# Designing a nanobody against a Mucilaginibacter DUF1684 protein

The target is a DUF1684 domain-containing protein from Mucilaginibacter.

Target sequence: MPVFSGTGQQYVRYATLSFTLKGKPMQLSLYKSVSLSKLPQYSDYLFLPFADETNGVSTYAGGRYIDLSTGDLKGNTLVIDFNKAYNPYCAFGGGYSCPKPPDENKLQVAIEAGEKTFAGKNGH

Starting nanobody, numbered sequentially: QVQLQESGGGLVQAGGSLRLSCTYSGQTFGIFVMGWFRQAPGKERETVATINRSGSYTQYADAVKGRFTISRDNAKDTVYLEMNSLKPEDTAVYYCASPFVHGGELGVDNWGQGTQVTVSS

A model of the two together, with the target as the first chain:
Amino acid sequence: MPVFSGTGQQYVRYATLSFTLKGKPMQLSLYKSVSLSKLPQYSDYLFLPFADETNGVSTYAGGRYIDLSTGDLKGNTLVIDFNKAYNPYCAFGGGYSCPKPPDENKLQVAIEAGEKTFAGKNGH
Amino acid sequence: QVQLQESGGGLVQAGGSLRLSCTYSGQTFGIFVMGWFRQAPGKERETVATINRSGSYTQYADAVKGRFTISRDNAKDTVYLEMNSLKPEDTAVYYCASPFVHGGELGVDNWGQGTQVTVSS
Repeated sequence: MPVFSGTGQQYVRYATLSFTLKGKPMQLSLYKSVSLSKLPQYSDYLFLPFADETNGVSTYAGGRYIDLSTGDLKGNTLVIDFNKAYNPYCAFGGGYSCPKPPDENKLQVAIEAGEKTFAGKNGH
Repeated sequence: QVQLQESGGGLVQAGGSLRLSCTYSGQTFGIFVMGWFRQAPGKERETVATINRSGSYTQYADAVKGRFTISRDNAKDTVYLEMNSLKPEDTAVYYCASPFVHGGELGVDNWGQGTQVTVSS
């Protein structure tokens, strides 16, 4: 089963979601965290790192995250709410593990919903 | 980031019941496991009960099994502790807390301010 890593952390593909957005067929893979999956209280955790065409423009250049639960599944269906997309903590500074989205989760459309880049700026 | 606020503490006679609530706000999307903890005077803080996000997993300290029930309402961003058959030994400050999840890893814990529960004999 394919695995990706970020900053020393490993993730295992749990499922791949197929959907249509703006008339285009798309896929996003959901991942289990290897470390959290060892803990019974986190057995329902699913990780959705993704990138889209807004990154580095209106959203953080490193991609964004959505956290989900296996309890969010309705049969073979899961609703993704991009309004829940948030910036990795690395967008605000260091001190955290911030995996980059795998290539399979790099969408070729703009996802305008969810957290935008921090708007504070100066004359530089 | 996340603020946690306990309520529902108070003074109750032995054998009585209380229901604690913990409402969380802020960046609540990273809140998966919620826990109730307690600290009696002169003792270390101890885990009382935990619940996962879906509610499919719960765990209780042996001292409270059968008497306390943890539950949560994700639509209200609230976790509860129903305490029945209270004993003087249950006297403590009760805290709710959550280990923060980010990128599939555990971060720092978020803690509430605590609510006093006093059980008189």

All structures and binding outcomes here are computed predictions, not measurements.

## Candidate 1

Q: In the starting nanobody, the first parent, Phe32 rests against target Tyr42, Tyr45, Asp67, Leu68 and Ser69. Binder Val33 touches target Gln41 and Tyr42, and the Gly103 backbone hydrogen-bonds to target Tyr11. What does Phe32Tyr/Val33Ile/Gly103Ser do?

A: It is predicted to be very harmful, so the parent stays. No reliable pose emerges. Each replacement adds bulk, so crowding is possible, but none can be singled out.

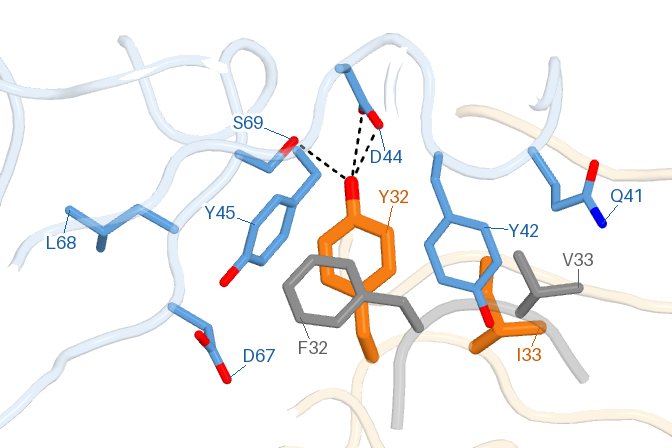
Phe32Tyr/Val33Ile with target Gln41, Tyr42 and Tyr45, showing old side chains in gray, new ones in orange and target residues in blue. Each close-up shows one of several predicted models, with close polar atoms joined by dashes; the text counts only contacts that most of the models share.

## Candidate 2

Q: The binder's Gly104 backbone hydrogen-bonds to target Ser33 and Tyr45, beside Gly103's bond to target Tyr11. How does Phe32His/Gly103Ile/Gly104Asp fare, which also changes the ring facing target Tyr42?

A: The set is predicted to be harmful and is dropped. Without a dependable pose, contacts offer no explanation, though losing both glycines may restrict how CDR3 bends.

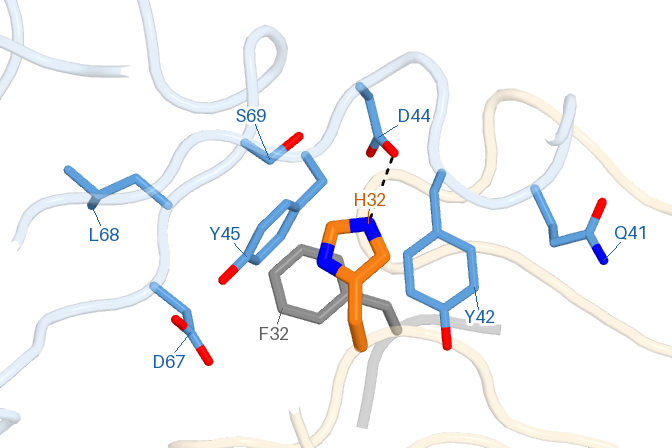
Phe32His among target Tyr42, Tyr45 and Asp67.

## Candidate 3

Q: Binder Phe29 leans on target Lys84, Phe32 on target Tyr42 and Tyr45, and Ser54 hydrogen-bonds to target Asp44. What follows from Phe29Asn/Phe32Arg/Ser54Glu?

A: A strongly harmful effect is predicted, and the parent is kept. The pose is uncertain, but glutamate might repel target Asp44, and arginine may fit poorly where a phenyl ring sat.

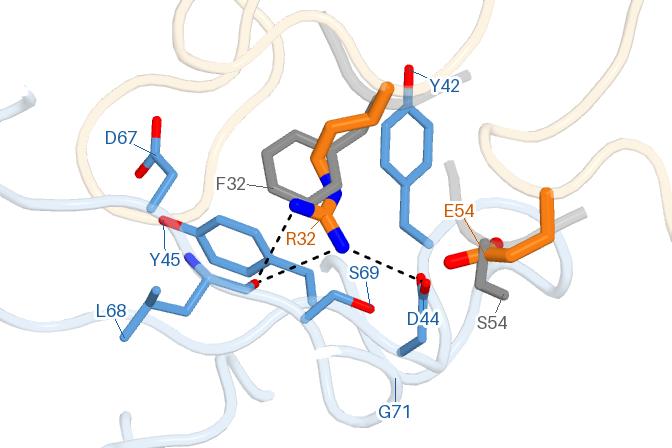
Phe32Arg/Ser54Glu near target Tyr42, Asp44 and Tyr45.

## Candidate 4

Q: In CDR3, Pro99 only grazes target Tyr42, while Gly103 makes its backbone bond to target Tyr11. What is the effect of Pro99Asp/Gly103Ser?

A: The pair is predicted to be very helpful and becomes the parent. Binder Asp99 lies against target Tyr42 and hydrogen-bonds to it. Ser103 touches target Tyr65, and its backbone bonds to target Tyr86. In CDR2, Arg53 and Ser54 gain contacts with target Asp44.

Carboxylates and hydroxyls suit a tyrosine-rich surface, and the gains probably outweigh the contacts lost from binder Phe100 and His102 to target Tyr89, and from Gly104 to target Ser33. Credit cannot be divided, but Gly103Ser, also in candidate 1, is evidently acceptable in this company.

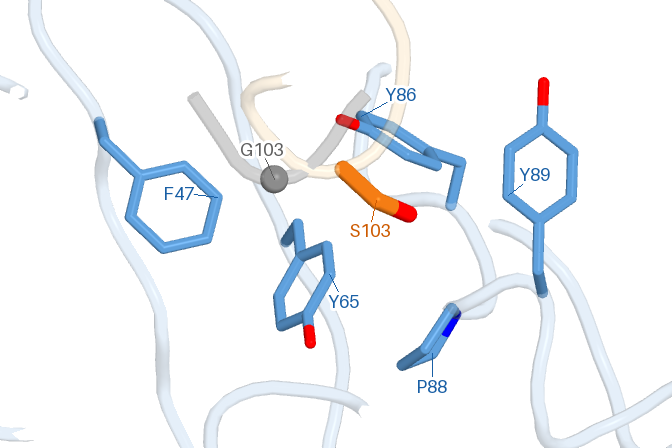
Gly103Ser beside target Tyr65, Tyr86 and Tyr89.

## Candidate 5

Q: Binder Phe29 contacts target Lys84, Tyr57 covers target Pro40 and Gln41, and Glu105 now just brushes target Gln9. How does Phe29Asp/Tyr57Phe/Glu105His compare?

A: Predicted to be helpful, these replacements all carry forward into a new parent. Binder Asp29 adds a salt bridge to target Lys84, Phe57 keeps the old ring's contacts, and His105 settles against target Gln9. Charge pairing is a plausible contributor, although it is not tested alone.

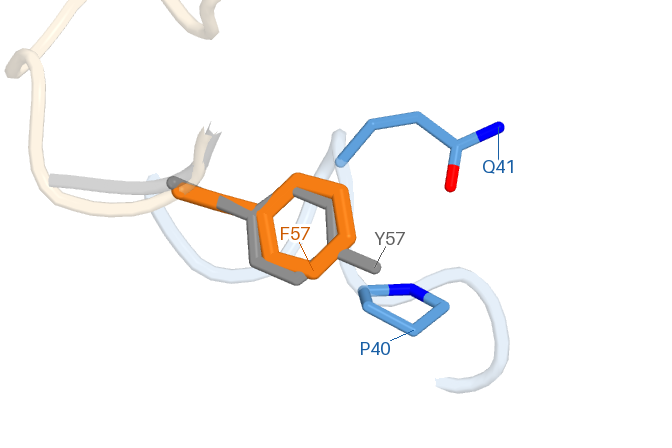
Tyr57Phe next to target Pro40 and Gln41.

## Candidate 6

Q: Binder Phe32 spans target Tyr42, Tyr45 and the Asp67–Ser69 strand. Ser103 now touches target Tyr65 and Tyr89, with hydrogen bonds to Tyr86 and the Tyr89 backbone. What happens with Phe32Leu/Ser103Tyr?

A: This candidate is predicted to be very harmful and is discarded. Binder Leu32 keeps the tyrosines but loses the strand. Tyr103 reaches target Phe47 and Pro99, yet gives up the bond to the target's Tyr89 backbone. The new contacts apparently cannot make up for those lost.

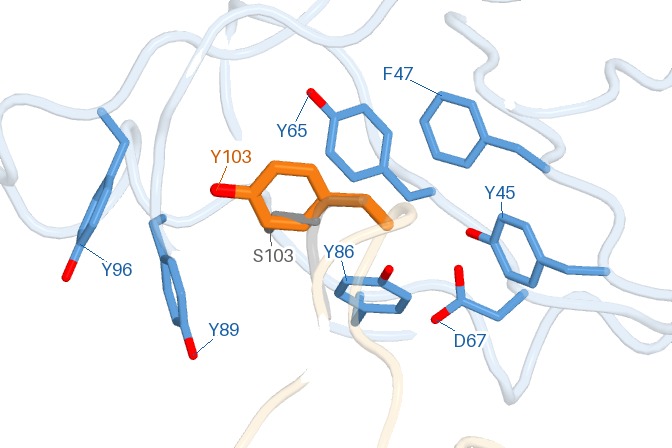
Ser103Tyr among target Phe47, Tyr65, Tyr86 and Tyr89.

## Candidate 7

Q: Binder Ser56 skims target Ser43, Phe57 lies on target Pro40 and Gln41, and Ser103 bonds to target Tyr86 and Tyr89. What does Ser56Asn/Phe57Leu/Ser103Asn bring?

A: The parent stays, as the change is predicted to be highly harmful. Binder Asn56 has no lasting contact, Leu57 keeps the same partners, and Asn103 retains serine's bonds while adding one to target Ser97. Binder Asn52 and Arg53 lose contacts with target Asp44, which may matter, but the replaced residues' own contacts explain little.

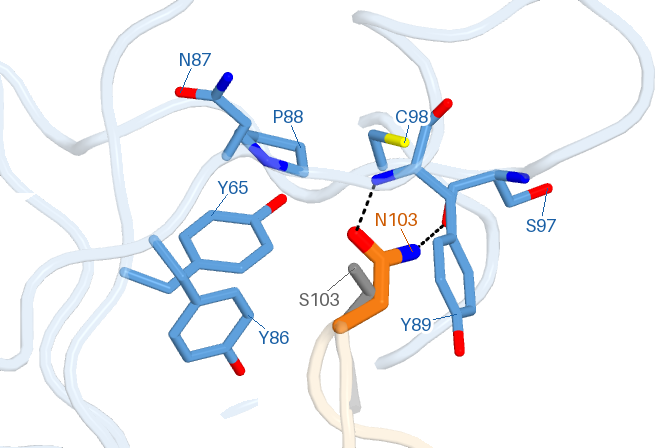
Ser103Asn with target Tyr65, Tyr89 and Ser97.

## Candidate 8

Q: With binder Phe57 still on target Pro40 and Gln41, and Ser103 against target Tyr65 and Tyr89, how does Phe57Leu/Ser103Trp fare?

A: It is predicted to be very harmful and is not kept. Binder Leu57 holds its partners. Trp103 spreads to target Thr7, Phe47, Cys98 and Pro99, but both it and binder His102 lose target Tyr89. A large ring may displace the loop from that tyrosine, though Leu57 could share the blame.

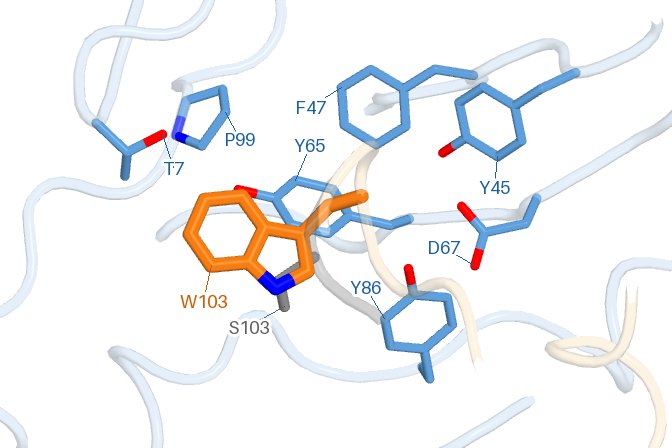
Ser103Trp among target Thr7, Phe47, Tyr65 and Pro99.

## Candidate 9

Q: Binder Asp29 pairs with target Lys84, and Asn52 in CDR2 touches target Gln41 and Asp44. What comes of Asp29Thr/Asn52Glu?

A: The prediction is strongly harmful, leaving the parent in place. The salt bridge disappears, and binder Glu52, though bonded to target Ser69, puts negative charge near target Asp44. The pose shifts, and binder Phe32 loses target Asp67 and Leu68. Lost attraction and new repulsion probably both contribute.

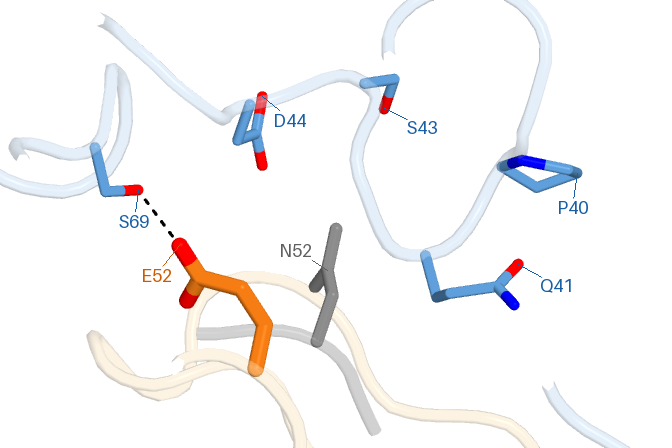
Asn52Glu near target Gln41, Asp44 and Ser69.

## Candidate 10

Q: Binder Phe32 meets target Tyr42, Tyr45 and the neighboring strand, and the Gly104 backbone now bonds to target Gln9. What is expected of Phe32Gly/Gly104Pro?

A: The pair is predicted to be very harmful and is set aside. No trustworthy pose results. Glycine would leave the ring's space empty, while proline restricts the backbone and lacks an amide hydrogen, so either could be responsible.

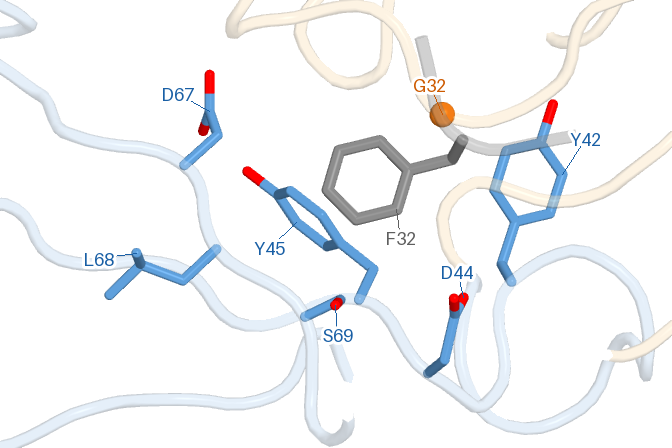
Phe32Gly with target Tyr42, Tyr45 and Leu68.

## Candidate 11

Q: In CDR1, Asp29 forms the salt bridge with target Lys84, and Val33 sits against target Gln41 and Tyr42. What does Asp29Glu/Val33Ile do?

A: It is predicted to be harmful, so the parent remains. Binder Glu29 touches target Lys84 without the salt bridge, Ile33 keeps valine's partners, and Asn52 loses target Gln41. Side-chain length seems to matter here even when the chemistry is conserved.

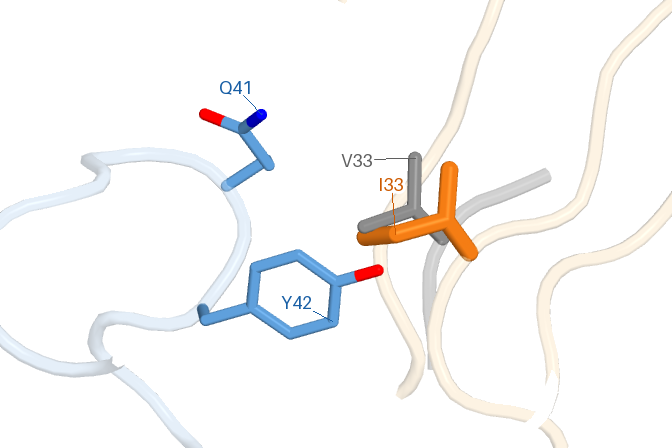
Val33Ile beside target Gln41 and Tyr42.

## Candidate 12

Q: Binder Gly104 and His105 both contact target Gln9, and Leu106 rests on target Leu36 and Tyr42. How does Gly104Pro/His105Leu/Leu106Lys compare?

A: Predicted to be highly harmful, it goes no further. In a shifted pose, binder Pro104 meets target Tyr89 and Tyr96, while Leu105 and Lys106 find no stable partners. The binder's Asp29 salt bridge also breaks. A stiffer loop and a charge at a hydrophobic contact are plausible causes.

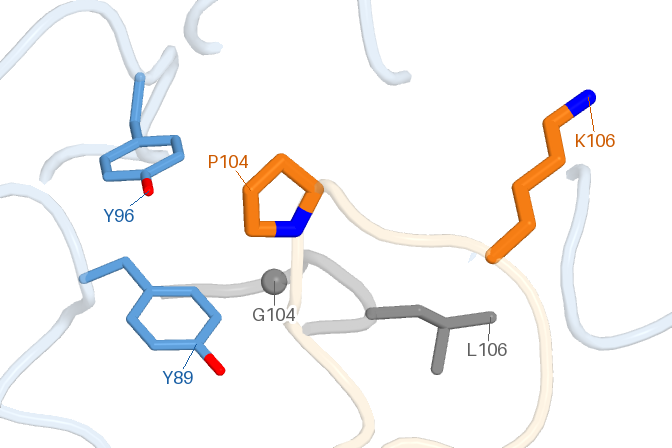
Gly104Pro/Leu106Lys with target Tyr89 and Tyr96, the old binder overlaid on the new pose.

## Candidate 13

Q: Binder Ser54 hydrogen-bonds to target Asp44 through backbone and side chain, and Val101 touches target Tyr45. What follows from Ser54Phe/Val101His?

A: These replacements are predicted to be very harmful and are dropped. Binder Phe54 lies on target Leu68 and Ser69, and His101 hydrogen-bonds to target Tyr45. The binder shifts, separating its Asp29 from target Lys84. Losing serine's hold on target Asp44 may drive the rearrangement.

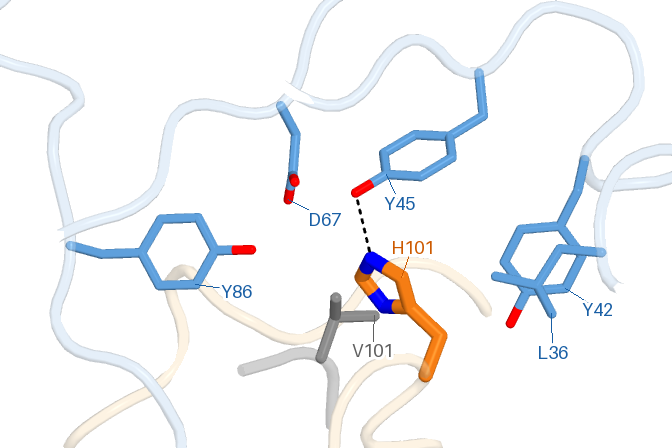
Val101His near target Tyr42 and Tyr45, the old binder overlaid on the new pose.

## Candidate 14

Q: Binder Phe32 and Asp99 both contact target Tyr42, while Arg53 touches target Ser69 and bonds through its backbone to target Asp44. What happens with Phe32Ile/Arg53Met/Asp99Ala?

A: A very harmful effect is predicted, and the parent stands. The binder cannot be placed reliably. Removing both the ring and the carboxylate around target Tyr42 may be costly, though Met53 could also contribute.

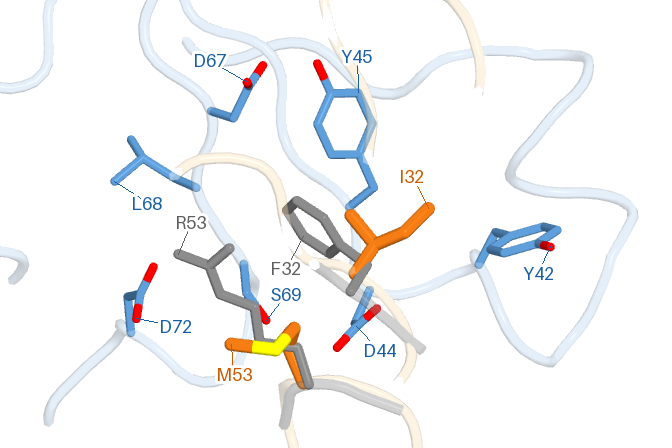
Phe32Ile/Arg53Met among target Tyr42, Asp44 and Ser69.

## Candidate 15

Q: Binder Phe32 reaches from target Tyr42 to the Asp67–Ser69 strand, Val101 touches target Tyr45, and His102 lies against target Tyr86 and Tyr89. How does Phe32Trp/Val101Tyr/His102Met fare?

A: The set is predicted to be strongly harmful and is not adopted. Binder Trp32 gains target Asp44 but loses Asp67 and Leu68. Tyr101 adds target Leu36, and Met102 gives up target Tyr89. Larger rings apparently do not compensate for the parent's particular fit.

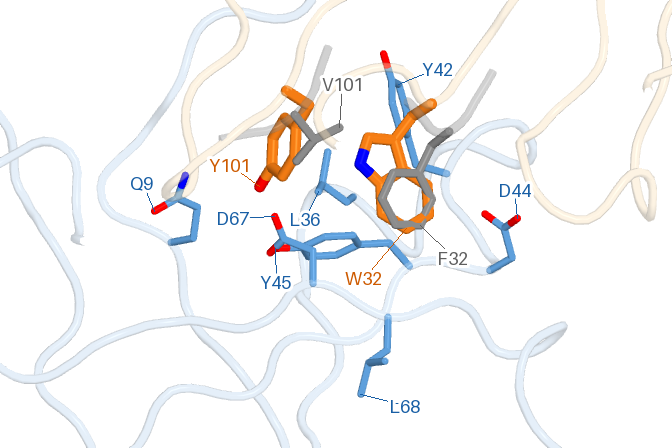
Phe32Trp/Val101Tyr with target Leu36, Tyr42, Asp44 and Tyr45.

## Candidate 16

Q: Binder Arg53 contacts target Asp44 and Ser69, Phe57 covers target Pro40 and Gln41, and His102 meets target Tyr86 and Tyr89. What does Arg53Thr/Phe57His/His102Leu bring?

A: The parent is retained, since this is predicted to be very harmful. Packing may suffer in both CDR2 and CDR3, but the pose is too uncertain to show why.

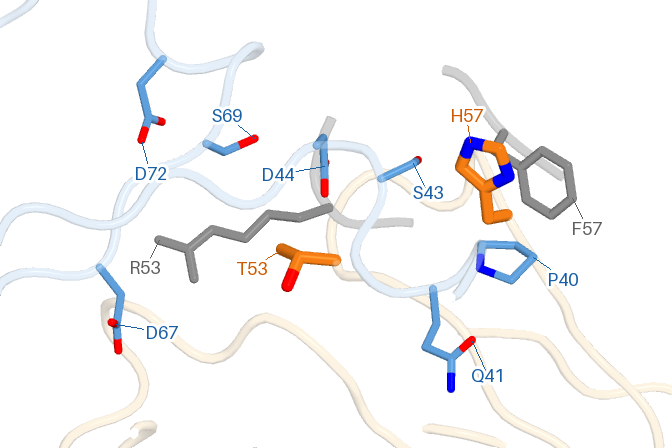
Arg53Thr/Phe57His near target Pro40, Gln41, Asp44 and Ser69.

## Candidate 17

Q: In CDR3, Asp99 bonds to target Tyr42, Gly104 bonds to target Gln9, and Leu106 touches target Leu36 and Tyr42. What is the effect of Asp99Gly/Gly104Arg/Leu106Met?

A: It is predicted to be highly harmful and is discarded. No credible pose is found. Adding a glycine at one position and removing another might reshape the loop, besides sacrificing the carboxylate's hydrogen bond.

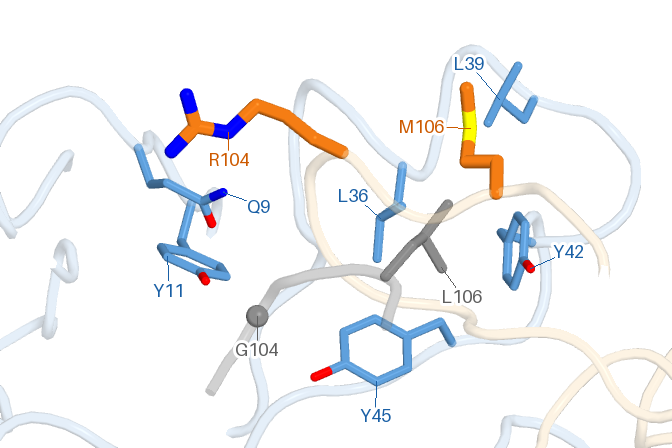
Gly104Arg/Leu106Met with target Gln9, Leu36 and Tyr42, the candidate overlaid on the parent's pose.

## Candidate 18

Q: Binder Val33 touches target Gln41 and Tyr42, and Asn52 touches target Gln41 and Asp44. What comes of Val33His/Asn52Arg?

A: This pair is predicted to be very harmful, so the parent stays. The pose is unresolved. Arginine could in principle pair with target Asp44, but both replacements may be too large for the space around target Gln41.

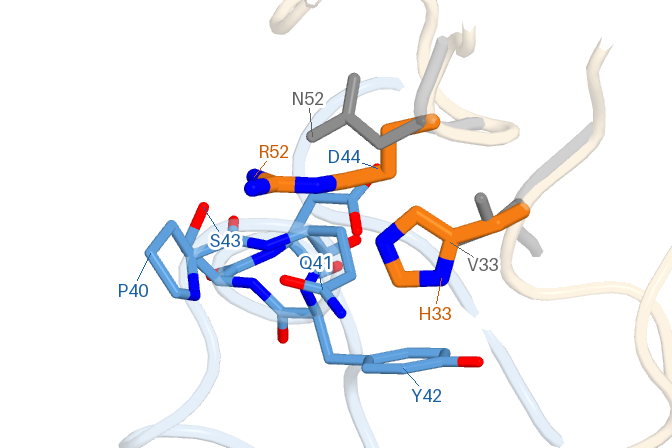
Val33His/Asn52Arg with target Gln41, Tyr42 and Asp44, the candidate overlaid on the parent's pose.

## What the predictions favor

The best design is candidate 5, carrying Phe29Asp/Tyr57Phe/Pro99Asp/Gly103Ser/Glu105His. Its interface is modeled with confidence, and its predicted binding is far better than the starting nanobody's.

Final sequence: QVQLQESGGGLVQAGGSLRLSCTYSGQTDGIFVMGWFRQAPGKERETVATINRSGSFTQYADAVKGRFTISRDNAKDTVYLEMNSLKPEDTAVYYCASDFVHSGHLGVDNWGQGTQVTVSS

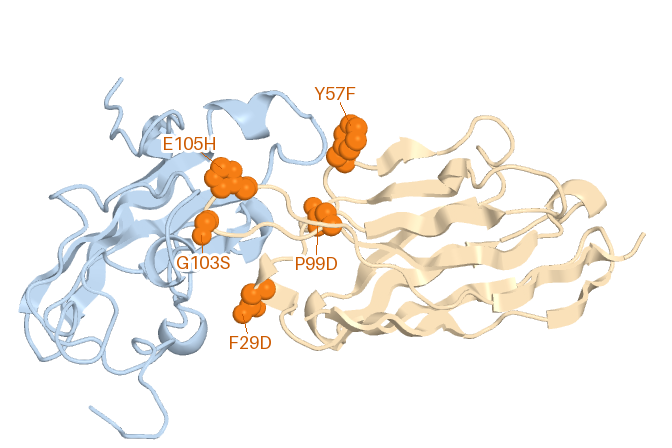
The final complex, with the target pale blue, the binder pale orange and side chains that differ from the start as orange spheres.

Replacements always come in groups here, so preferences at single positions are inferences. In CDR1, the predictions favor a short acidic residue at 29 facing target Lys84, a compact valine at 33, and phenylalanine at 32, bridging target Tyr42, Tyr45 and the Asp67–Ser69 strand. In CDR2, they favor small, neutral, polar Asn52 and Ser54, which join the Arg53 backbone around target Asp44, and a phenyl ring at 57 over target Pro40 and Gln41.

In CDR3, they favor Asp99 bonding to target Tyr42, a small serine at 103 beside target Tyr65 and Tyr89, and a flexible Gly104. Binder histidines suit 102, against target Tyr86 and Tyr89, and 105, against target Gln9. Aliphatic Val101 and Leu106 cover target Tyr45, Leu36 and Tyr42.

The predictions argue against replacing binder Phe32 or Gly104, enlarging Val33 or Ser103, and placing negative charge near target Asp44. They also disfavor new contacts that come at the expense of those with target Asp44, Lys84, Tyr89 or the Asp67–Ser69 strand.